# Editing a nanobody against NrdI

The target was NrdI, the class Ib ribonucleoside-diphosphate reductase assembly flavoprotein from Bacillaceae.

Target sequence: MLIVAYASLTGNVRRFIASLDGFESIEISSDTVIKSPFVLITYTTGKGQTPREVVHFLERGDNSKNLKGVIGSGNRNWGRNFCKGAKSVSSFYNVPLIHEFEMSGSLDDISIVTDKLKELKGRCKIDKMDTTE

Starting nanobody, numbered sequentially along the chain: QLQLVESGGGLVQAGGSLRLSCTASGRVGAMGWFRQGPGKEREFVALISNRGRSTYYADSVKGRFTISRDNAKNTLYLQMNSLKSEDTAVYYCAAQGDGSSSDYVDVYWGKGTRVTVSS

Every structure and every effect on binding described here was computed by a prediction model, and none was measured.

## The aromatic patch and the polar rim

With Q96L and D103K, the modelled complex seemed far more tightly bound, and this variant became the current lead. Binder Q96 had rested against target V55 and F92, whereas leucine met F92 and Y93, plausibly suiting those rings better than a polar amide. Binder K103 gave up the aspartate's salt bridge to target R52 but kept the backbone hydrogen bond. Neither edit could be credited alone.

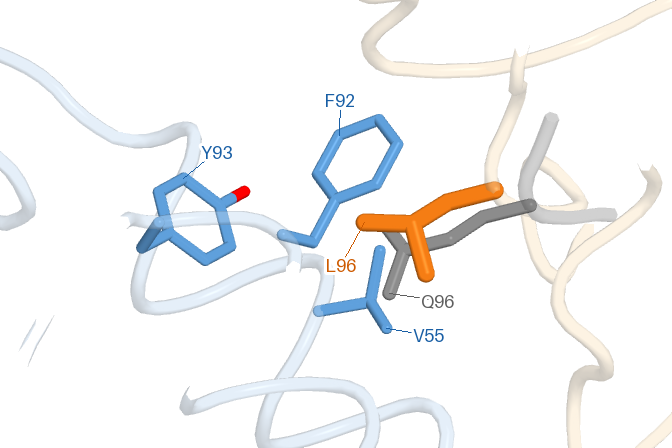
Q96L beside target V55, F92 and Y93, with the old side chain gray, the new one orange and target residues blue. These views use one predicted model apiece and draw its polar contacts as dashes; a bond that most other predictions lack is treated as absent in the text.

With N50G, S54N and D106F, the binder's predicted hold loosened greatly. Binder N50 had made a backbone hydrogen bond to target E59, D106 had bonded to target Q49, and S54 had only grazed the surface. The variant could not be placed reliably, so its new contacts were unknown.

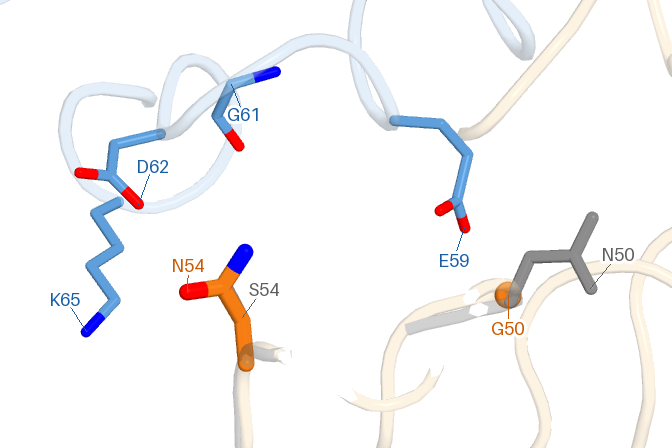
S54N and N50G overlaid on the lead's pose, near target E59, G61, D62 and K65.

The S49H, A94M and S102I variant's predicted affinity sank far below that of the current lead, with no dependable binding geometry. All three edits enlarged small binder residues: S49 near target E59, A94 against F92, and S102 at R52. Crowding was one possible cause.

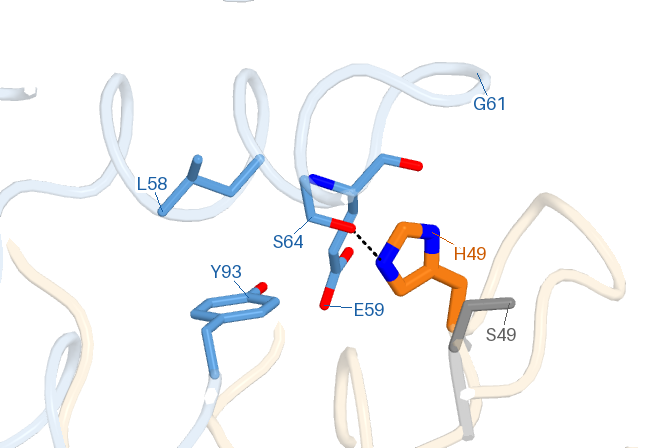
S49H among target L58, E59, G61, S64 and Y93.

Relative to the current lead, A95L, G97L and V105Y made the computed interaction much weaker and left the pose uncertain. Binder V105 had paired its backbone with target T50 while nestling against R52 and V55. A tyrosine there, or leucines replacing two small residues at the fringe, may have distorted the binder's long loop.

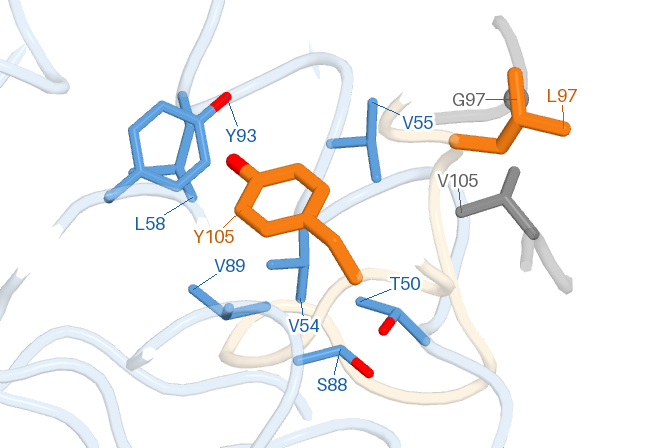
V105Y and G97L overlaid on the lead's pose, with target T50, V55, S88 and Y93.

G32Y with S54G, set against the current lead, was predicted to bind far more weakly. Binder G32 had only brushed target F92, and S54 the rim formed by target G61, D62 and K65. No trustworthy complex emerged to show why, though the glycine's site may have lacked room for a ring.

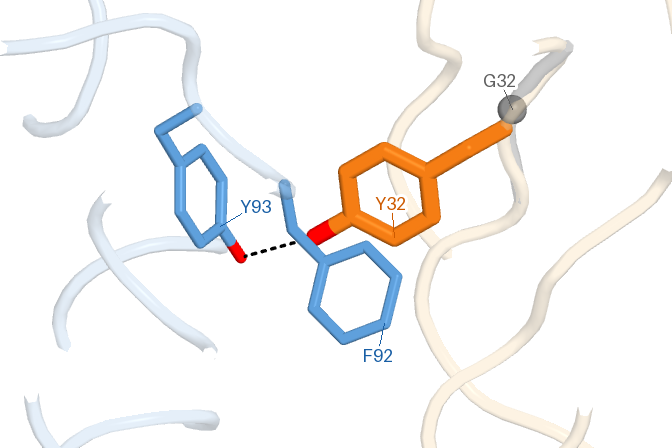
G32Y beside target F92 and Y93.

## The Q49 to R52 stretch and outlying contacts

After S54Y and Y104H, the binder was expected to bind far more loosely, and its placement became unreliable. Binder Y104 had lain against target Y43, T45 and Q49, a surface that the smaller histidine might cover poorly. The added bulk at binder position 54 could also have contributed.

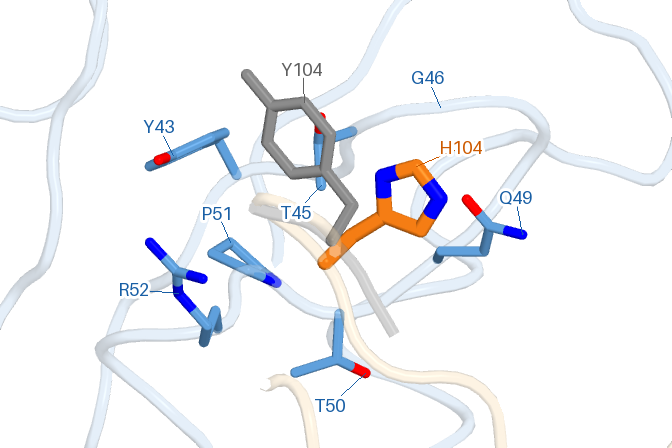
Y104H with target Y43, T45, Q49 and their neighbours.

With G32D, S54T and S100D, the modelled complex seemed much more loosely bound and had no well-defined arrangement. The original residues had touched the target only lightly, so lost contacts explained little. A charge at binder position 32, beside target F92, was perhaps costly.

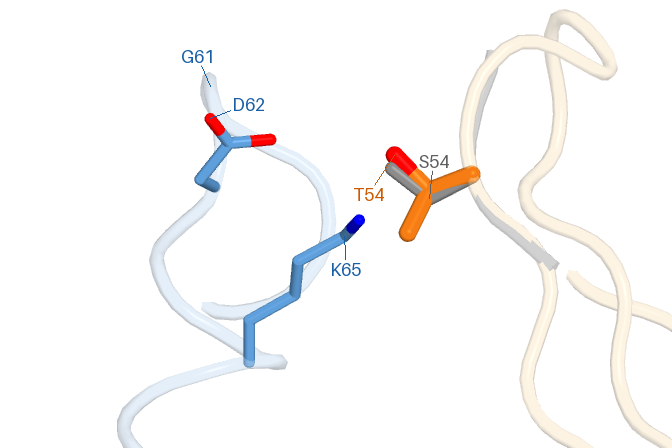
S54T overlaid on the lead's pose, near target G61, D62 and K65.

With Y104N and D106H, the predicted hold loosened sharply, leaving no credible pose. Both original binder residues had leaned on target Q49, with D106 adding a hydrogen bond. Replacing the ring and the carboxylate together probably undermined the grip on this target loop.

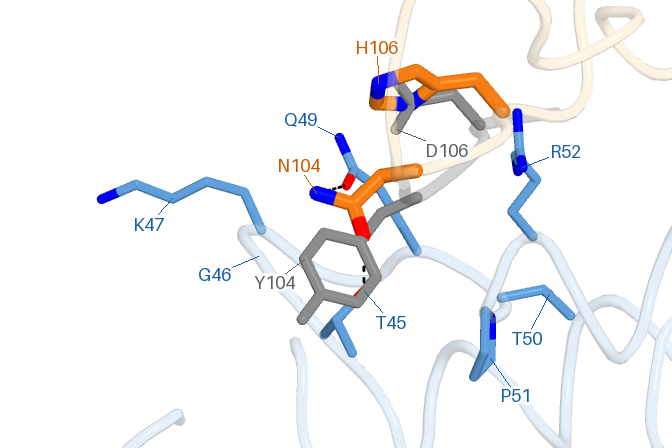
Y104N and D106H beside target T45, K47, Q49 and T50.

The N50Y and K103E variant's computed affinity fell far below that of the current lead. Binder Y50 kept the backbone hydrogen bond to target E59, and binder E103 kept the one to target R52, though it gained no salt bridge from its opposite charge. These unchanged contacts did not explain the loss.

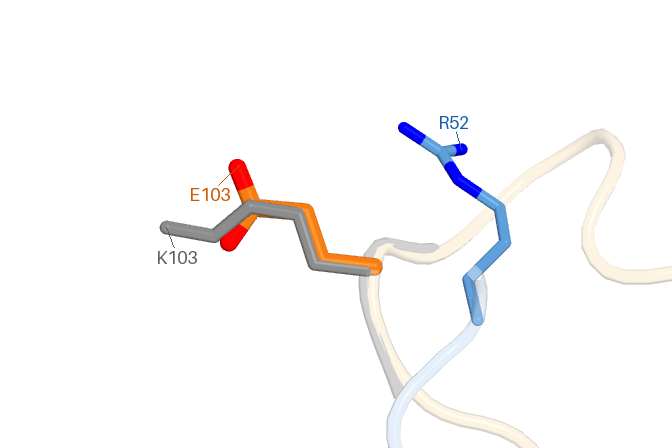
K103E beside target R52.

## The helix from R52 to E59 and its flanks

Relative to the current lead, A30P and Y56H made the predicted interaction stronger, and both edits were carried forward. Binder A30 had touched target F92, while proline also reached V55 and E59. Binder H56 lost the tyrosine's hydrogen bond to target S64 and its contact with K65. Proline's broader packing or stiffer backbone may have outweighed that loss, but the edits were not tested separately.

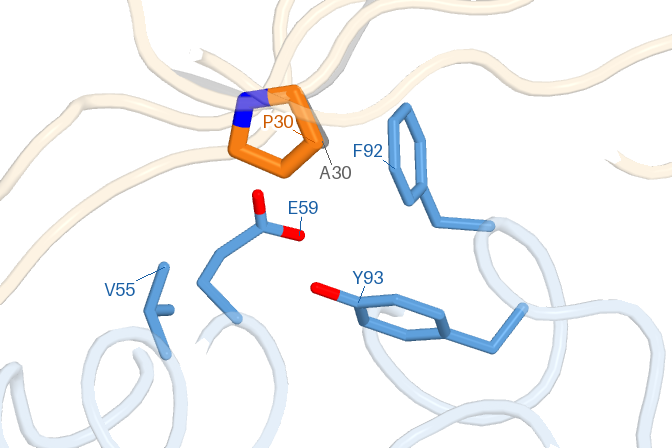
A30P among target V55, E59, F92 and Y93.

S49Y with K103Y, compared with the current lead, was predicted to be weaker. Binder Y49 reached target Y93 and N94, where serine had merely skimmed E59. Binder Y103 kept the backbone bond to target R52 and also lay against that residue. The added contacts brought no net benefit and did not account for the decline.

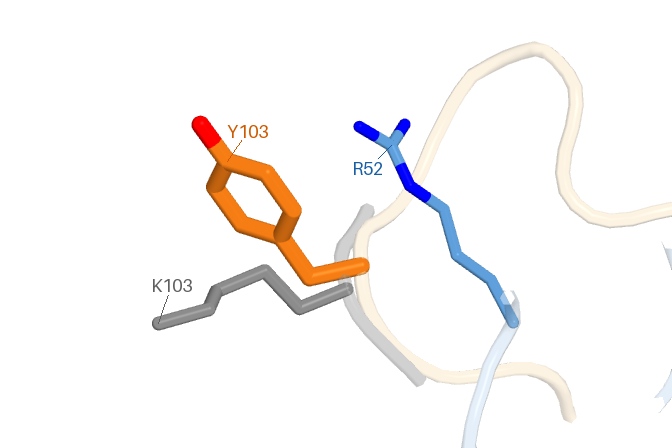
K103Y next to target R52.

After S49T and G99D, the binder was expected to bind about as before, so the lead was retained. Binder T49 settled against target E59, and binder S54 gained a hydrogen bond to target D62. Meanwhile, binder positions 99 and 98 lost their backbone hydrogen bonds to target R52 and H56, respectively. Gains and losses may have cancelled.

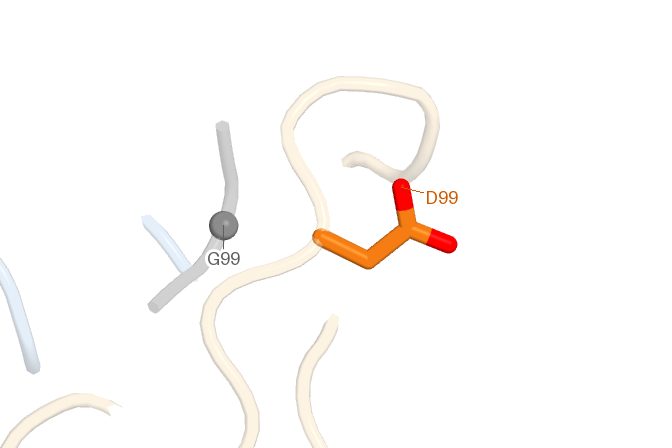
G99D with the earlier binder overlaid on the new pose and no target residue near enough to draw.

With G99D, K103Y and D106F, the modelled complex seemed far more loosely bound, and no reliable structure resulted. Binder G99 and K103 had both made backbone hydrogen bonds to target R52. Phenylalanine could not reproduce the side-chain hydrogen bonding of binder D106 with target Q49, a plausible part of the loss.

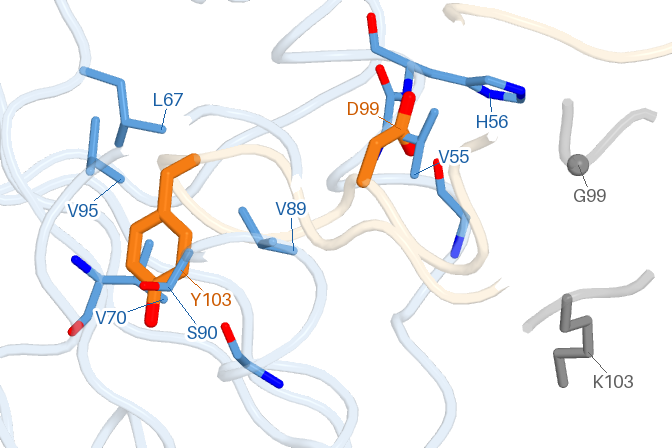
K103Y and G99D overlaid on the lead's pose, with target residues including R52, V55 and H56.

## The G61 to K65 rim and the central contacts

With S49T, S54N and V107D, the predicted hold tightened, and this variant became the current lead. Binder T49 again met target E59. Binder N54, longer than serine, hydrogen-bonded to the backbone of target G61 and rested on K65, while binder R53 also gained a bond to G61. Binder position 107 shifted from target S88 to F92. The richer polar network may have helped, and S54N was evidently tolerable in this setting despite its earlier appearance in a much weaker variant.

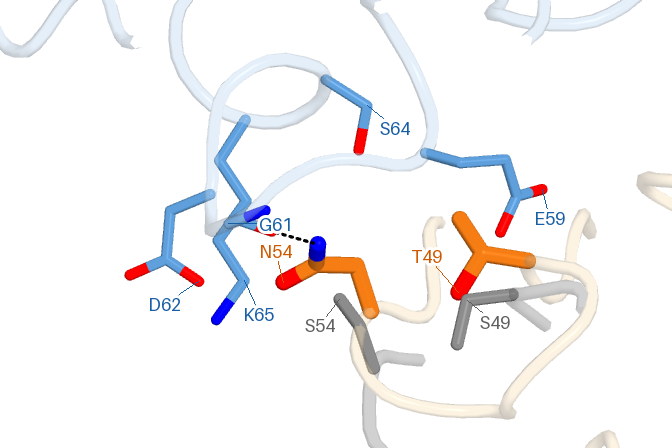
S54N and S49T with target E59, G61, D62, S64 and K65.

The P30L, H56Y and D106F variant's predicted affinity dropped far below that of the current lead, and its pose was unresolved. In the lead, binder P30 now made only glancing contacts, while binder H56 bonded to target S64 and touched K65. Tyrosine had made similar contacts earlier, which cast more suspicion on the bulkier L30 or on removing binder D106 from target Q49.

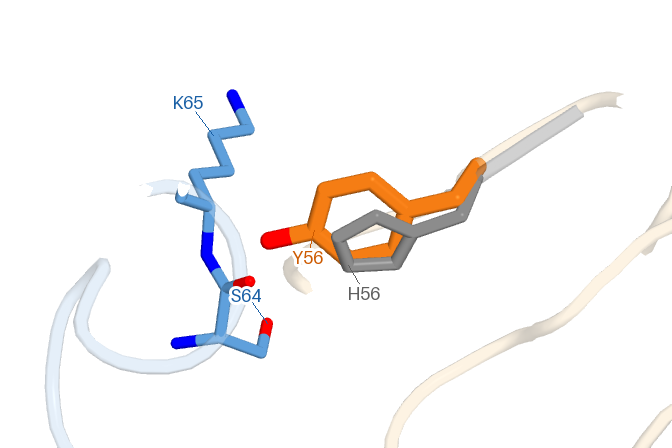
H56Y overlaid on the lead's pose, beside target S64 and K65.

Relative to the current lead, N54Y and V105Q made the computed interaction far weaker, without a dependable geometry. The edits removed the binder asparagine bonded to target G61 and put a longer, polar side chain where valine had fitted against target T50 and R52. Either change could have harmed the fit.

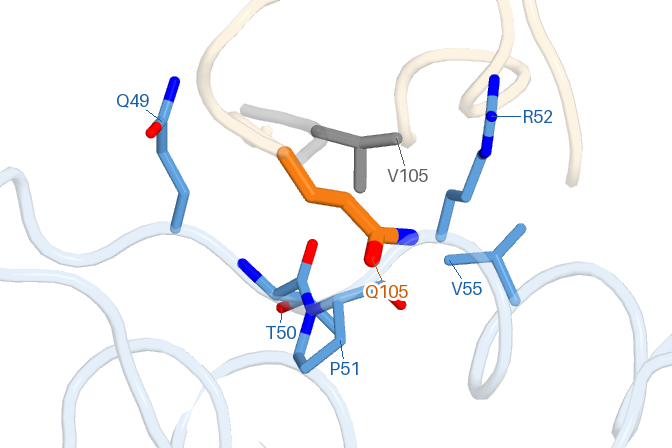
V105Q overlaid on the lead's pose, near target Q49, T50, P51, R52 and V55.

P30T with G97A was predicted to be weaker than the current lead. Binder T30 gained hydrogen bonds to target E59 and Y93, but A97 lost glycine's faint contact with target V55. Binder D98 and G99 lost their backbone bonds to target H56 and R52, although D98 gained a salt bridge to R52. A shifted loop may have cost more than the new bonds returned.

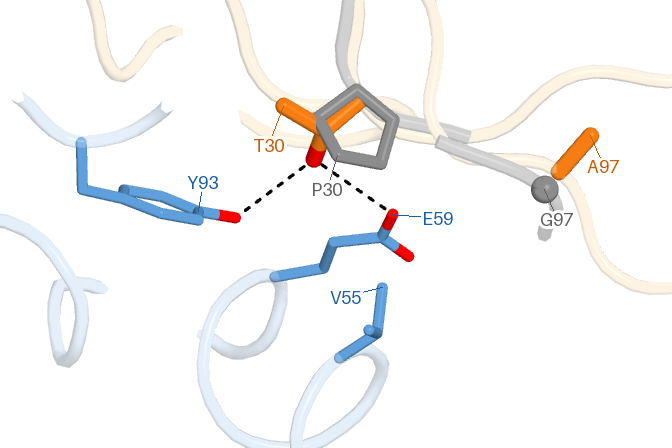
P30T and G97A with target V55, E59 and Y93.

After N54Y and G99E, the binder was expected to bind more loosely. Binder E99 preserved the backbone bond to target R52, but binder D98 lost its bond to target H56. Binder Y54 still touched target K65, yet neither it nor R53 bonded to target G61, suggesting that tyrosine suited this rim less well than asparagine.

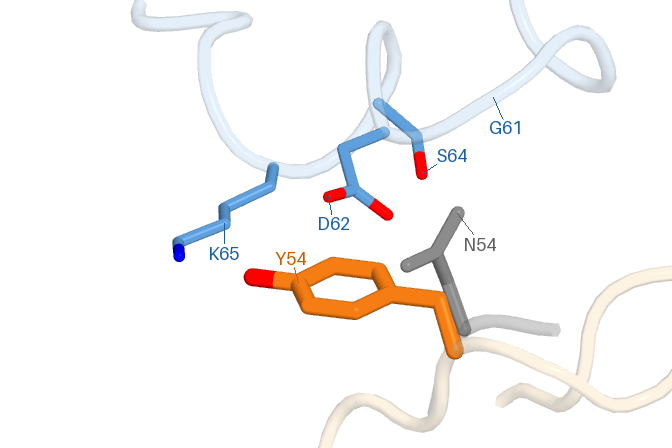
N54Y near target G61, D62, S64 and K65.

## The whole interface

The best design carried A30P, S49T, S54N, Y56H, Q96L, D103K and V107D, and was predicted to bind far more strongly than the starting nanobody.

Final sequence: QLQLVESGGGLVQAGGSLRLSCTASGRVGPMGWFRQGPGKEREFVALITNRGRNTHYADSVKGRFTISRDNAKNTLYLQMNSLKSEDTAVYYCAALGDGSSSKYVDDYWGKGTRVTVSS

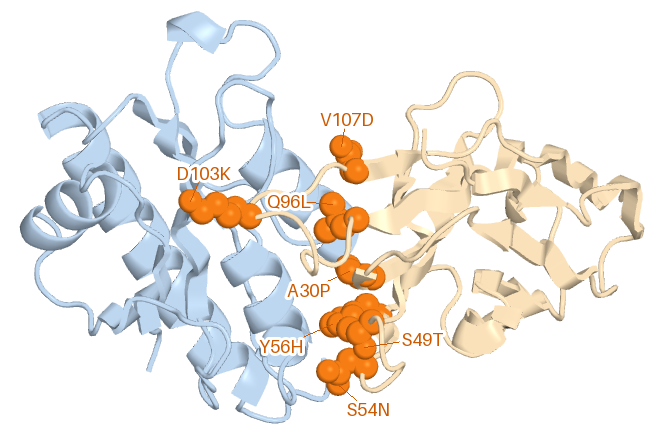
The final complex, with the target pale blue, the binder pale orange and side chains that differ from the start as orange spheres.

The predictions favored a largely hydrophobic cover for target F92, supplied by binder F44, L47, A94, L96 and W109. Along target Q49 to R52, they favored aromatic Y104, compact V105 and hydrogen-bonding D106 on the binder, with backbone pairing through positions 103 and 105. From target E59 to K65, they favored polar binder residues: T49, N50, N54 and H56, together with R53, which formed a salt bridge to target D62.

The predictions disfavored replacing binder G32, Y104, V105 or D106, since every such variant lost its reliable pose. Variants with rings at binder positions 49 or 54, or a larger residue in place of G97, also fared worse. Because edits always came in groups, these preferences remained inferences. Overall, the models favored keeping the long loop's hydrogen bonds intact and making modest changes around them over adding bulky rings.